Engineer: A phenylalanine sits on a strand of the target, just ahead of a short threonine-lysine-threonine loop. The protein is Coenzyme PQQ synthesis D from Caldicellulosiruptor, and the starting design is a 77-residue helical minibinder.

Target: MFKKNEFINVRQETEEEYIFFNTKTGETFLLNDIGYIIFECALKSMSMSDLVKNVCQKTNDDIEVANKTIENFIKILLEKNILIQGDTKE

Starting binder: MERERRERRARRLIRTFQEIVEDFAEELRELPPEEREERKEVFLDNFEELFSGYRGDPEYEELFEEAREAFREVLNQ

Predicted structure:
């Protein structure tokens, strides 16, 4: 469904901090552990519904409470060019 | 323990920026001058934002200034 932008390099700096930097633009983004979980699930999931379920399984959040927040975070990752939409239009 | 964690975080973040600034400087040289300045500001603003939690501590402010000066030199090549 989603792919990582090839110019984004990811490093875990601490237990709860991940640095995403764009080697082409110089932009840097700090994600916490939950943001990283959302990023990883986005790369593995077949649909938005699966993505939300997978994230909530790892975070122990209620799907109905977290659904919109997760979707909005994915939109942010797309806007920042961290994620690229895969070939999944059906 | 919190102080040690904060110090390790600060030094790792500076190292990370040191590693990317050289590649970034190469990319900037391919851009028009006005766009170059805009992206330099993005880079330095991002760096300052990540270190905003360290302001007020003289030891970290010295470390921060040293790093910022070094990055500016690389970006202006």
């Amino acid at each position: 469904m989603f792919k990582k932008n090839e110019f984004i390099n990811v490093r875990q700096e601490t237990e709860e901090e991940y640095i995403f930097f764009n080697t082409k633009t110089g932009e840097t983004f700090l994600l916490n552990d939950i943001g990283y979980i959302i990023f990883e699930c986005a790369l593995k999931s077949m649909s938005m519904s699966d993505l939300v379920k997978n994230v909530c399984q790892k975070t122990n959040d209620d799907i109905e409470v977290a659904n919109k927040t997760i979707e909005n975070f994915i939109k942010i990752l797309l806007e920042k060019n961290i994620l690229i939409q895969g070939d999944t239009k059906e | 323990m919190e102080r040690e964690r904060r110090e390790r975080r600060a030094r790792r973040l500076i190292r990370t920026f040191q590693e990317i600034v050289e590649d970034f400087a190469e990319e900037l040289r391919e851009l028009p001058p006005e766009e170059r300045e805009e992206r330099k500001e993005v880079f330095l603003d991002n760096f300052e934002e990540l270190f905003s939690g360290y302001r007020g501590d003289p030891e970290y402010e010295e470390l921060f200034e040293e790093a910022r000066e070094a990055f500016r030199e690389v970006l202006n090549q």

Analyst: That phenylalanine is the target's F21, and the loop is T23, K24 and T25. All structures and binding outcomes here are computed estimates, and none has been measured. The starting binder has no reliably predicted position on the target. It is the first baseline, and a mutant that beats the baseline takes its place.

Engineer: True or false: R9N, in the binder's first helix, strengthens predicted binding.

Analyst: False; predicted binding gets weaker. A long, positive side chain becomes a short, neutral amide. Neither version docks with confidence, so contacts cannot explain the drop.

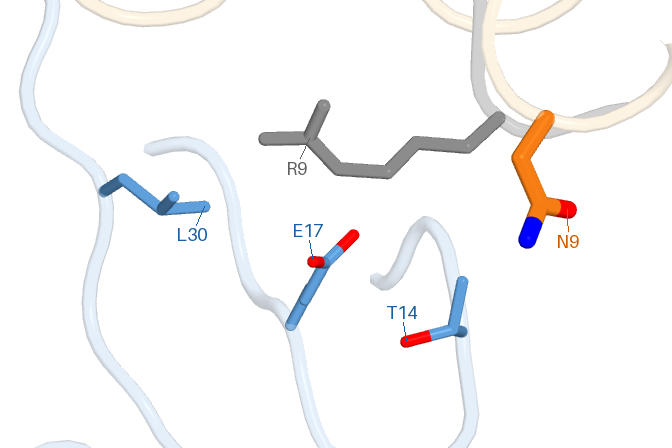
Binder replacement R9N with target T14, E17 and L30, showing the old side chain in gray, the new one in orange and target residues in blue. Throughout, dashed lines are the polar contacts of just the one model drawn; a bond that most other predictions lack is treated as absent in the text.

Engineer: Does I20A, in the same helix, make a better or a worse binder?

Analyst: A worse one, by prediction. Alanine removes most of a hydrophobic side chain, but the placement stays uncertain, and no particular lost contact can be blamed.

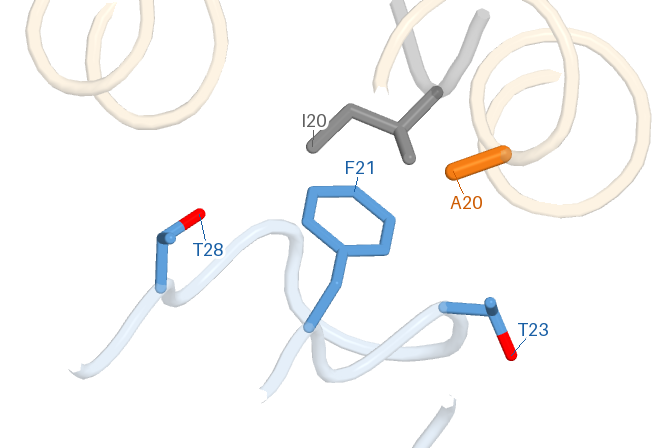
Binder replacement I20A with target F21, T23 and T28.

Engineer: Is R9N together with F24Y an upgrade or a downgrade?

Analyst: A predicted downgrade. Tyrosine adds a hydroxyl to the ring at position 24 in the first helix, and the complex remains unsettled. R9N already fares worse alone, so this says little about tyrosine.

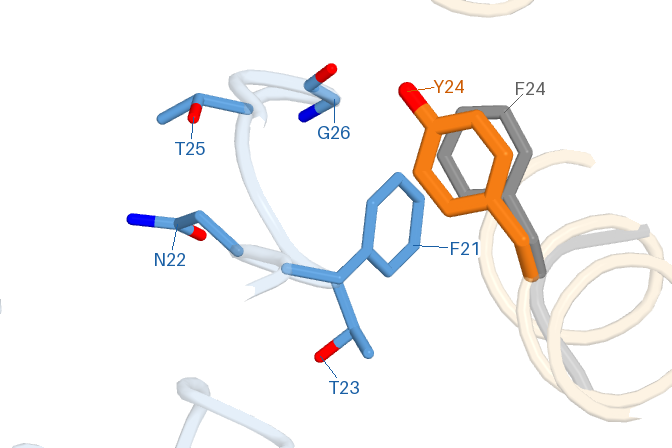
Binder replacement F24Y, with the old binder laid onto the new pose, beside target F21, N22, T23, T25 and G26.

Engineer: True or false: F24M improves predicted binding.

Analyst: False; it weakens. A flexible, sulfur-containing chain replaces the flat ring, again without a dependable model of the complex. The starting design remains the baseline.

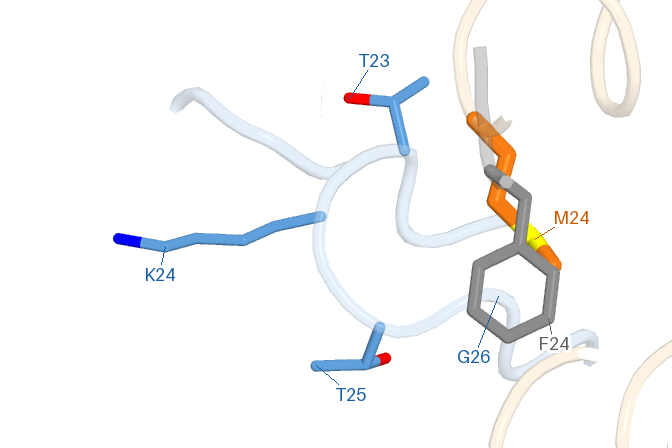
Binder replacement F24M with target T23, K24, T25 and G26.

Engineer: Is the binder better or worse with I20L plus N46S, which lies in the second helix?

Analyst: Far better in the prediction, and a defined interface appears. The binder's L20 rests against target F21, while its S46 touches target T28 and hydrogen-bonds to that residue's backbone. Leucine branches farther from the main chain than isoleucine and may meet the ring more comfortably, and a small serine may let the helix approach the strand closely. Neither can take the credit alone. Both enter the baseline.

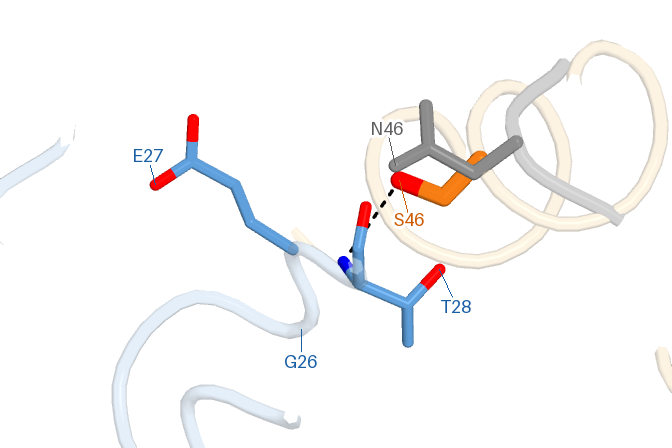
Binder replacement N46S with target G26, E27 and T28.

Engineer: Upgrade or downgrade: E27L, in the binder's first helix?

Analyst: A predicted upgrade. The glutamate only grazes T23 in the target's loop, whereas leucine settles against it. Threonine carries a methyl group, so a nonpolar neighbor plausibly suits it better than a charge that prefers water. L27 is carried forward.

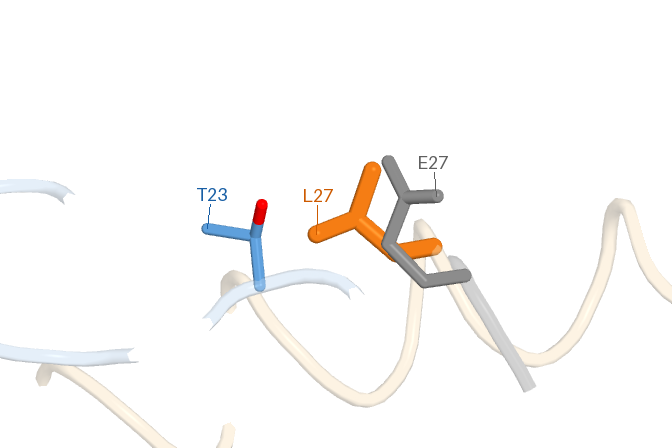
Binder replacement E27L with target T23.

Engineer: True or false: R9H with E19Y, both in the first helix, tightens predicted binding.

Analyst: False; it gets much weaker. In the baseline, binder R9 forms a salt bridge with target E17, and binder E19 forms one with target R11. Histidine scarcely reaches E17, and tyrosine lies against R11 with no charge to offer. Losing these pairings probably hurts, though their shares cannot be separated.

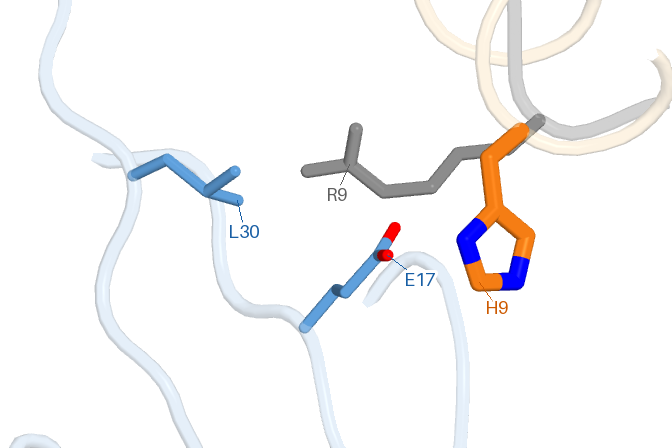
Binder replacement R9H with target E17 and L30.

Engineer: On this baseline, does F24M make a better or a worse binder?

Analyst: A far worse one, as modelled. The binder's F24 lies across target F21, T25 and G26. Methionine keeps only G26, and binder V42 loses its own contact with that glycine. Glycine leaves the backbone exposed, and a broad ring seems well shaped to cover it while reaching the residues around it.

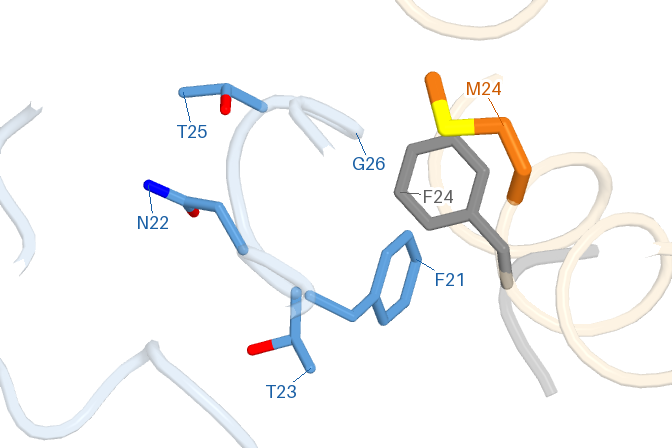
Binder replacement F24M with target F21, N22, T23, T25 and G26.

Engineer: Is D23E, in the first helix, an upgrade or a downgrade?

Analyst: Neither; a sideways move in predicted binding. The aspartate has no consistent partner, and the longer glutamate reaches target N9 with a hydrogen bond. Such a bond may merely replace one with water. The baseline keeps D23.

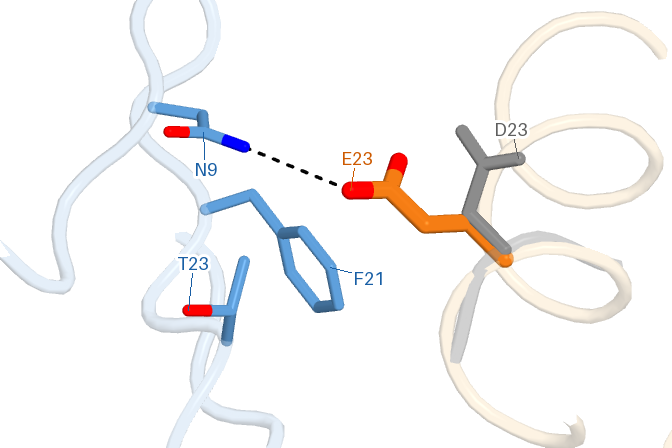
Binder replacement D23E with target N9, F21 and T23.

Engineer: True or false: L50R, in the second helix, strengthens predicted binding.

Analyst: False; it weakens sharply. The binder's leucine sits against target T28 and L30, which arginine hardly touches. Elsewhere, binder F24 gains target T23 and binder R12 loses target T14, suggesting a small shift. A charged side chain is probably a poor match for this largely nonpolar patch.

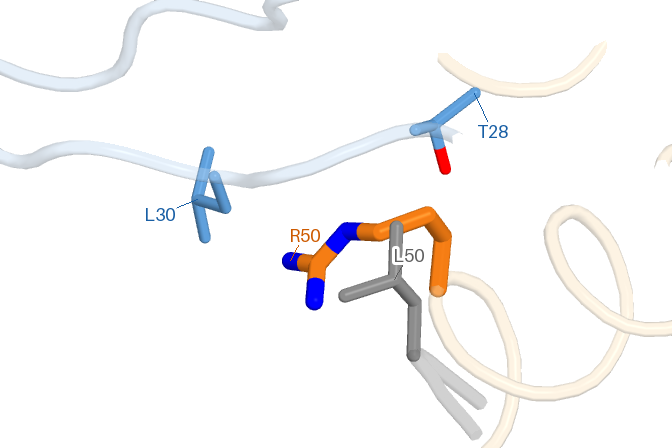
Binder replacement L50R with target T28 and L30.

Engineer: Better or worse with F24M and, in the second helix, F51L?

Analyst: Predicted to be much worse. Methionine again holds target G26 but lets go of F21 and T25. Binder position 51 has no lasting target contact with either side chain. F24M does similar harm alone, so the effect of F51L is unclear.

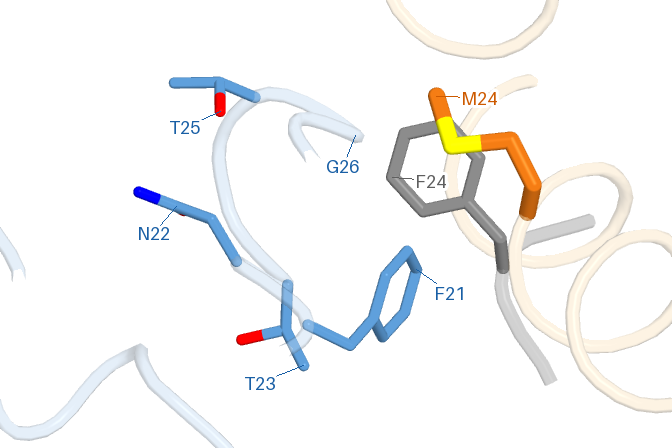
Binder replacement F24M with target F21, N22, T23, T25 and G26.

Engineer: Is V42E with S46N, both in the second helix, an upgrade or a downgrade?

Analyst: A large predicted downgrade. The baseline has V42 against target G26 and E27, and S46 bonded to the backbone of target T28. The mutant no longer docks convincingly. The new glutamate could repel target E27, and asparagine could crowd the strand; either or both may be responsible.

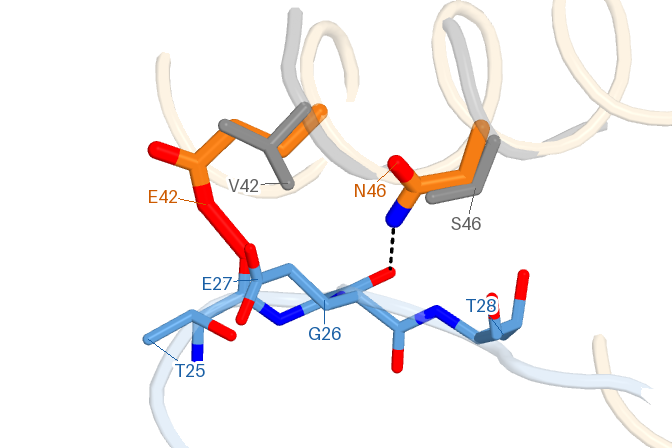
Binder replacements S46N and V42E with target T25, G26, E27 and T28.

Engineer: True or false: L20V with L27A improves predicted binding.

Analyst: False; it falls steeply. Valine still meets target F21, but alanine only brushes target T23. Binder F24 picks up T23, and binder R12 moves from target T14 to E13, hydrogen-bonding to its backbone. Those gains do not compensate. Shortening both leucines probably leaves a looser fit, though neither replacement is isolated.

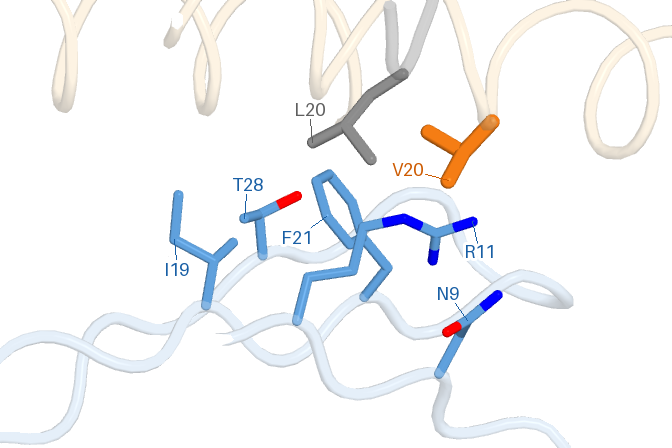
Binder replacement L20V with target N9, R11, I19, F21 and T28.

Engineer: Does F24M with F47M, in the second helix, give a better or a worse binder?

Analyst: A far worse one by prediction, with no trustworthy placement left. Binder F24 normally covers target F21, T25 and G26, while F47 has no regular target contact. F24M alone still docks, so F47 may help support the binder's own fold, but that is an inference.

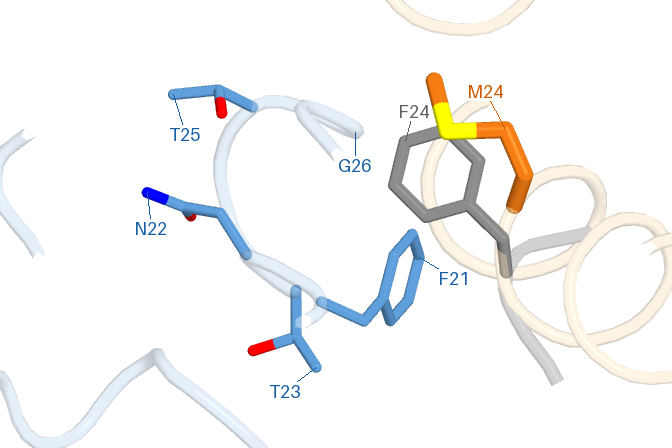
Binder replacement F24M with target F21, N22, T23, T25 and G26.

Engineer: Upgrade or downgrade: R9S with F24Y?

Analyst: A big predicted downgrade. Serine gives up the salt bridge to target E17. Tyrosine keeps target F21 and G26, adds T23 and hydrogen-bonds to the G26 backbone, yet it loses T25, as does binder R39. The new bond does not rescue the pair, and the cost could come from either replacement.

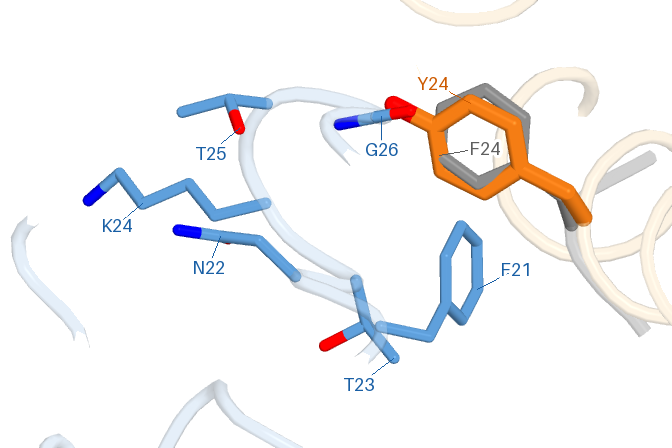
Binder replacement F24Y with target F21, N22, T23, K24, T25 and G26.

Engineer: True or false: R5E, in the first helix, with V42T strengthens predicted binding.

Analyst: True; it improves. Binder position 5 has no persistent target contact before or after. T42 stays against target E27 and drops G26, so the contacts do not explain the gain. Threonine's hydroxyl might suit a glutamate neighbor, or E5 might ease repulsion in the binder's arginine-rich opening stretch. Both replacements join the baseline.

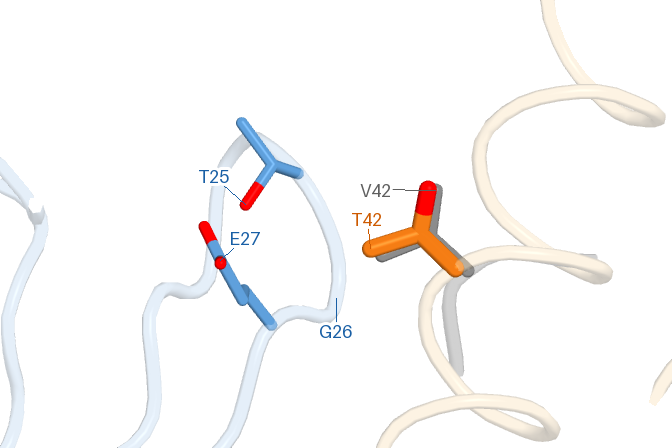
Binder replacement V42T with target T25, G26 and E27.

Engineer: Better or worse with F17N and F24L, both in the first helix?

Analyst: Much worse, as computed. Binder F17 leans on target T28, which asparagine only skims, and L24 keeps target G26 without F21 or T25. Binder F43 gains T28 while L50 loses it. Removing both rings probably thins the hydrophobic face, though the blame cannot be divided.

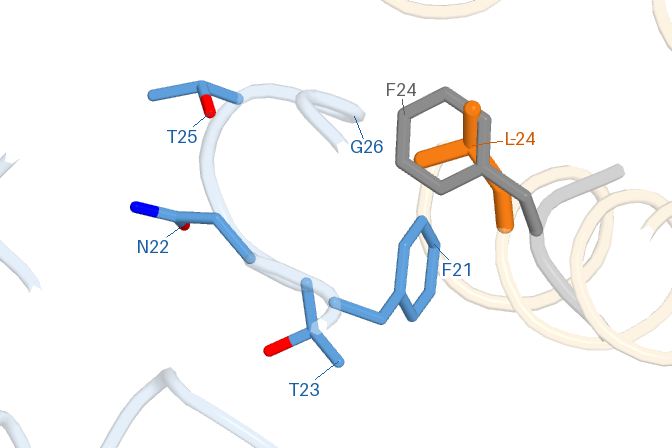
Binder replacement F24L with target F21, N22, T23, T25 and G26.

Engineer: With E5 and T42 in place, is F24M an upgrade or a downgrade?

Analyst: A large predicted downgrade. Methionine now reaches target F21 as well as G26, but still misses T25. Touching F21 is evidently not enough. Phenylalanine's rigid shape and its reach to the loop seem to matter, since every docked alternative at this position loses T25.

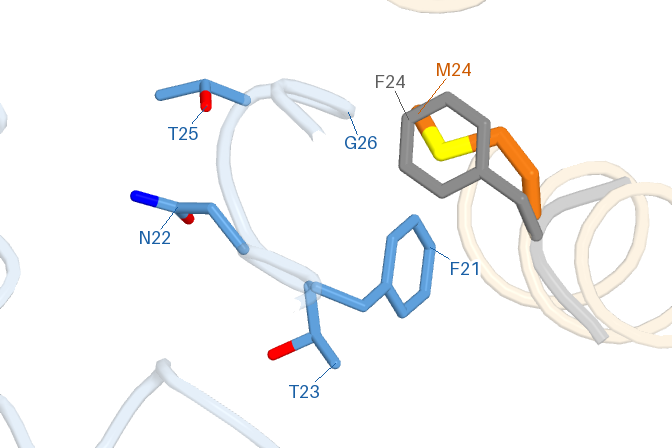
Binder replacement F24M with target F21, N22, T23, T25 and G26.

Engineer: Which design comes out best overall?

Analyst: The one carrying R5E, I20L, E27L, V42T and N46S. It is predicted to bind far better than the start, with a confidently modelled interface.

Final binder: MEREERERRARRLIRTFQELVEDFAELLRELPPEEREERKETFLDSFEELFSGYRGDPEYEELFEEAREAFREVLNQ

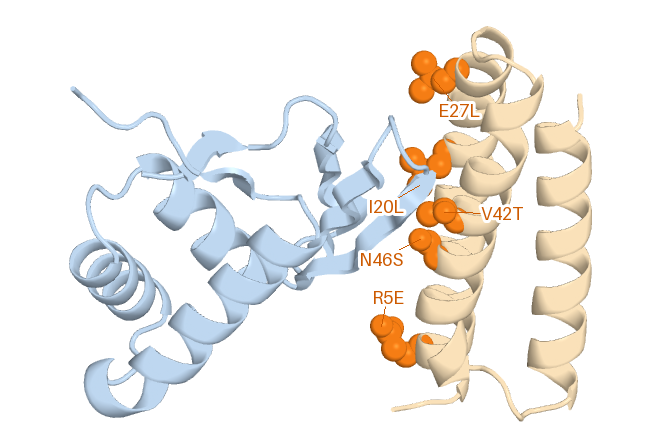
The whole final complex, with the target in pale blue, the binder in pale orange and the side chains that differ from the start as orange spheres.

Engineer: What does this target want from a binder?

Analyst: The predictions favor a hydrophobic center over target F21 and the neighboring loop. Binder F24 spans F21, T25 and G26, with L20 and F43 also against F21, and L27 against T23. Farther along, binder F17 and L50 cover target T28, and L50 reaches L30. The clearest evidence, from single replacements, supports phenylalanine at 24 and leucine at 27 and 50.

Along the target's strand, the favored design has small polar side chains: binder T42 beside E27, and S46 bonded to the T28 backbone. Their support comes from paired replacements. Around the rim, binder E19 pairs with target R11, and R12 is the salt-bridge partner of target E17 in the final model. Binder T16 hydrogen-bonds to target E13, and R39 to the backbone of target K24, though R12, T16 and R39 are never varied.

The predictions argue against methionine at binder position 24 and arginine at 50. More tentatively, they disfavor shrinking the hydrophobic side chains, removing the charges at 9 and 19, or combining an acid at 42 with asparagine at 46. They favor a close nonpolar fit, and an added hydrogen bond alone is no assurance of a gain.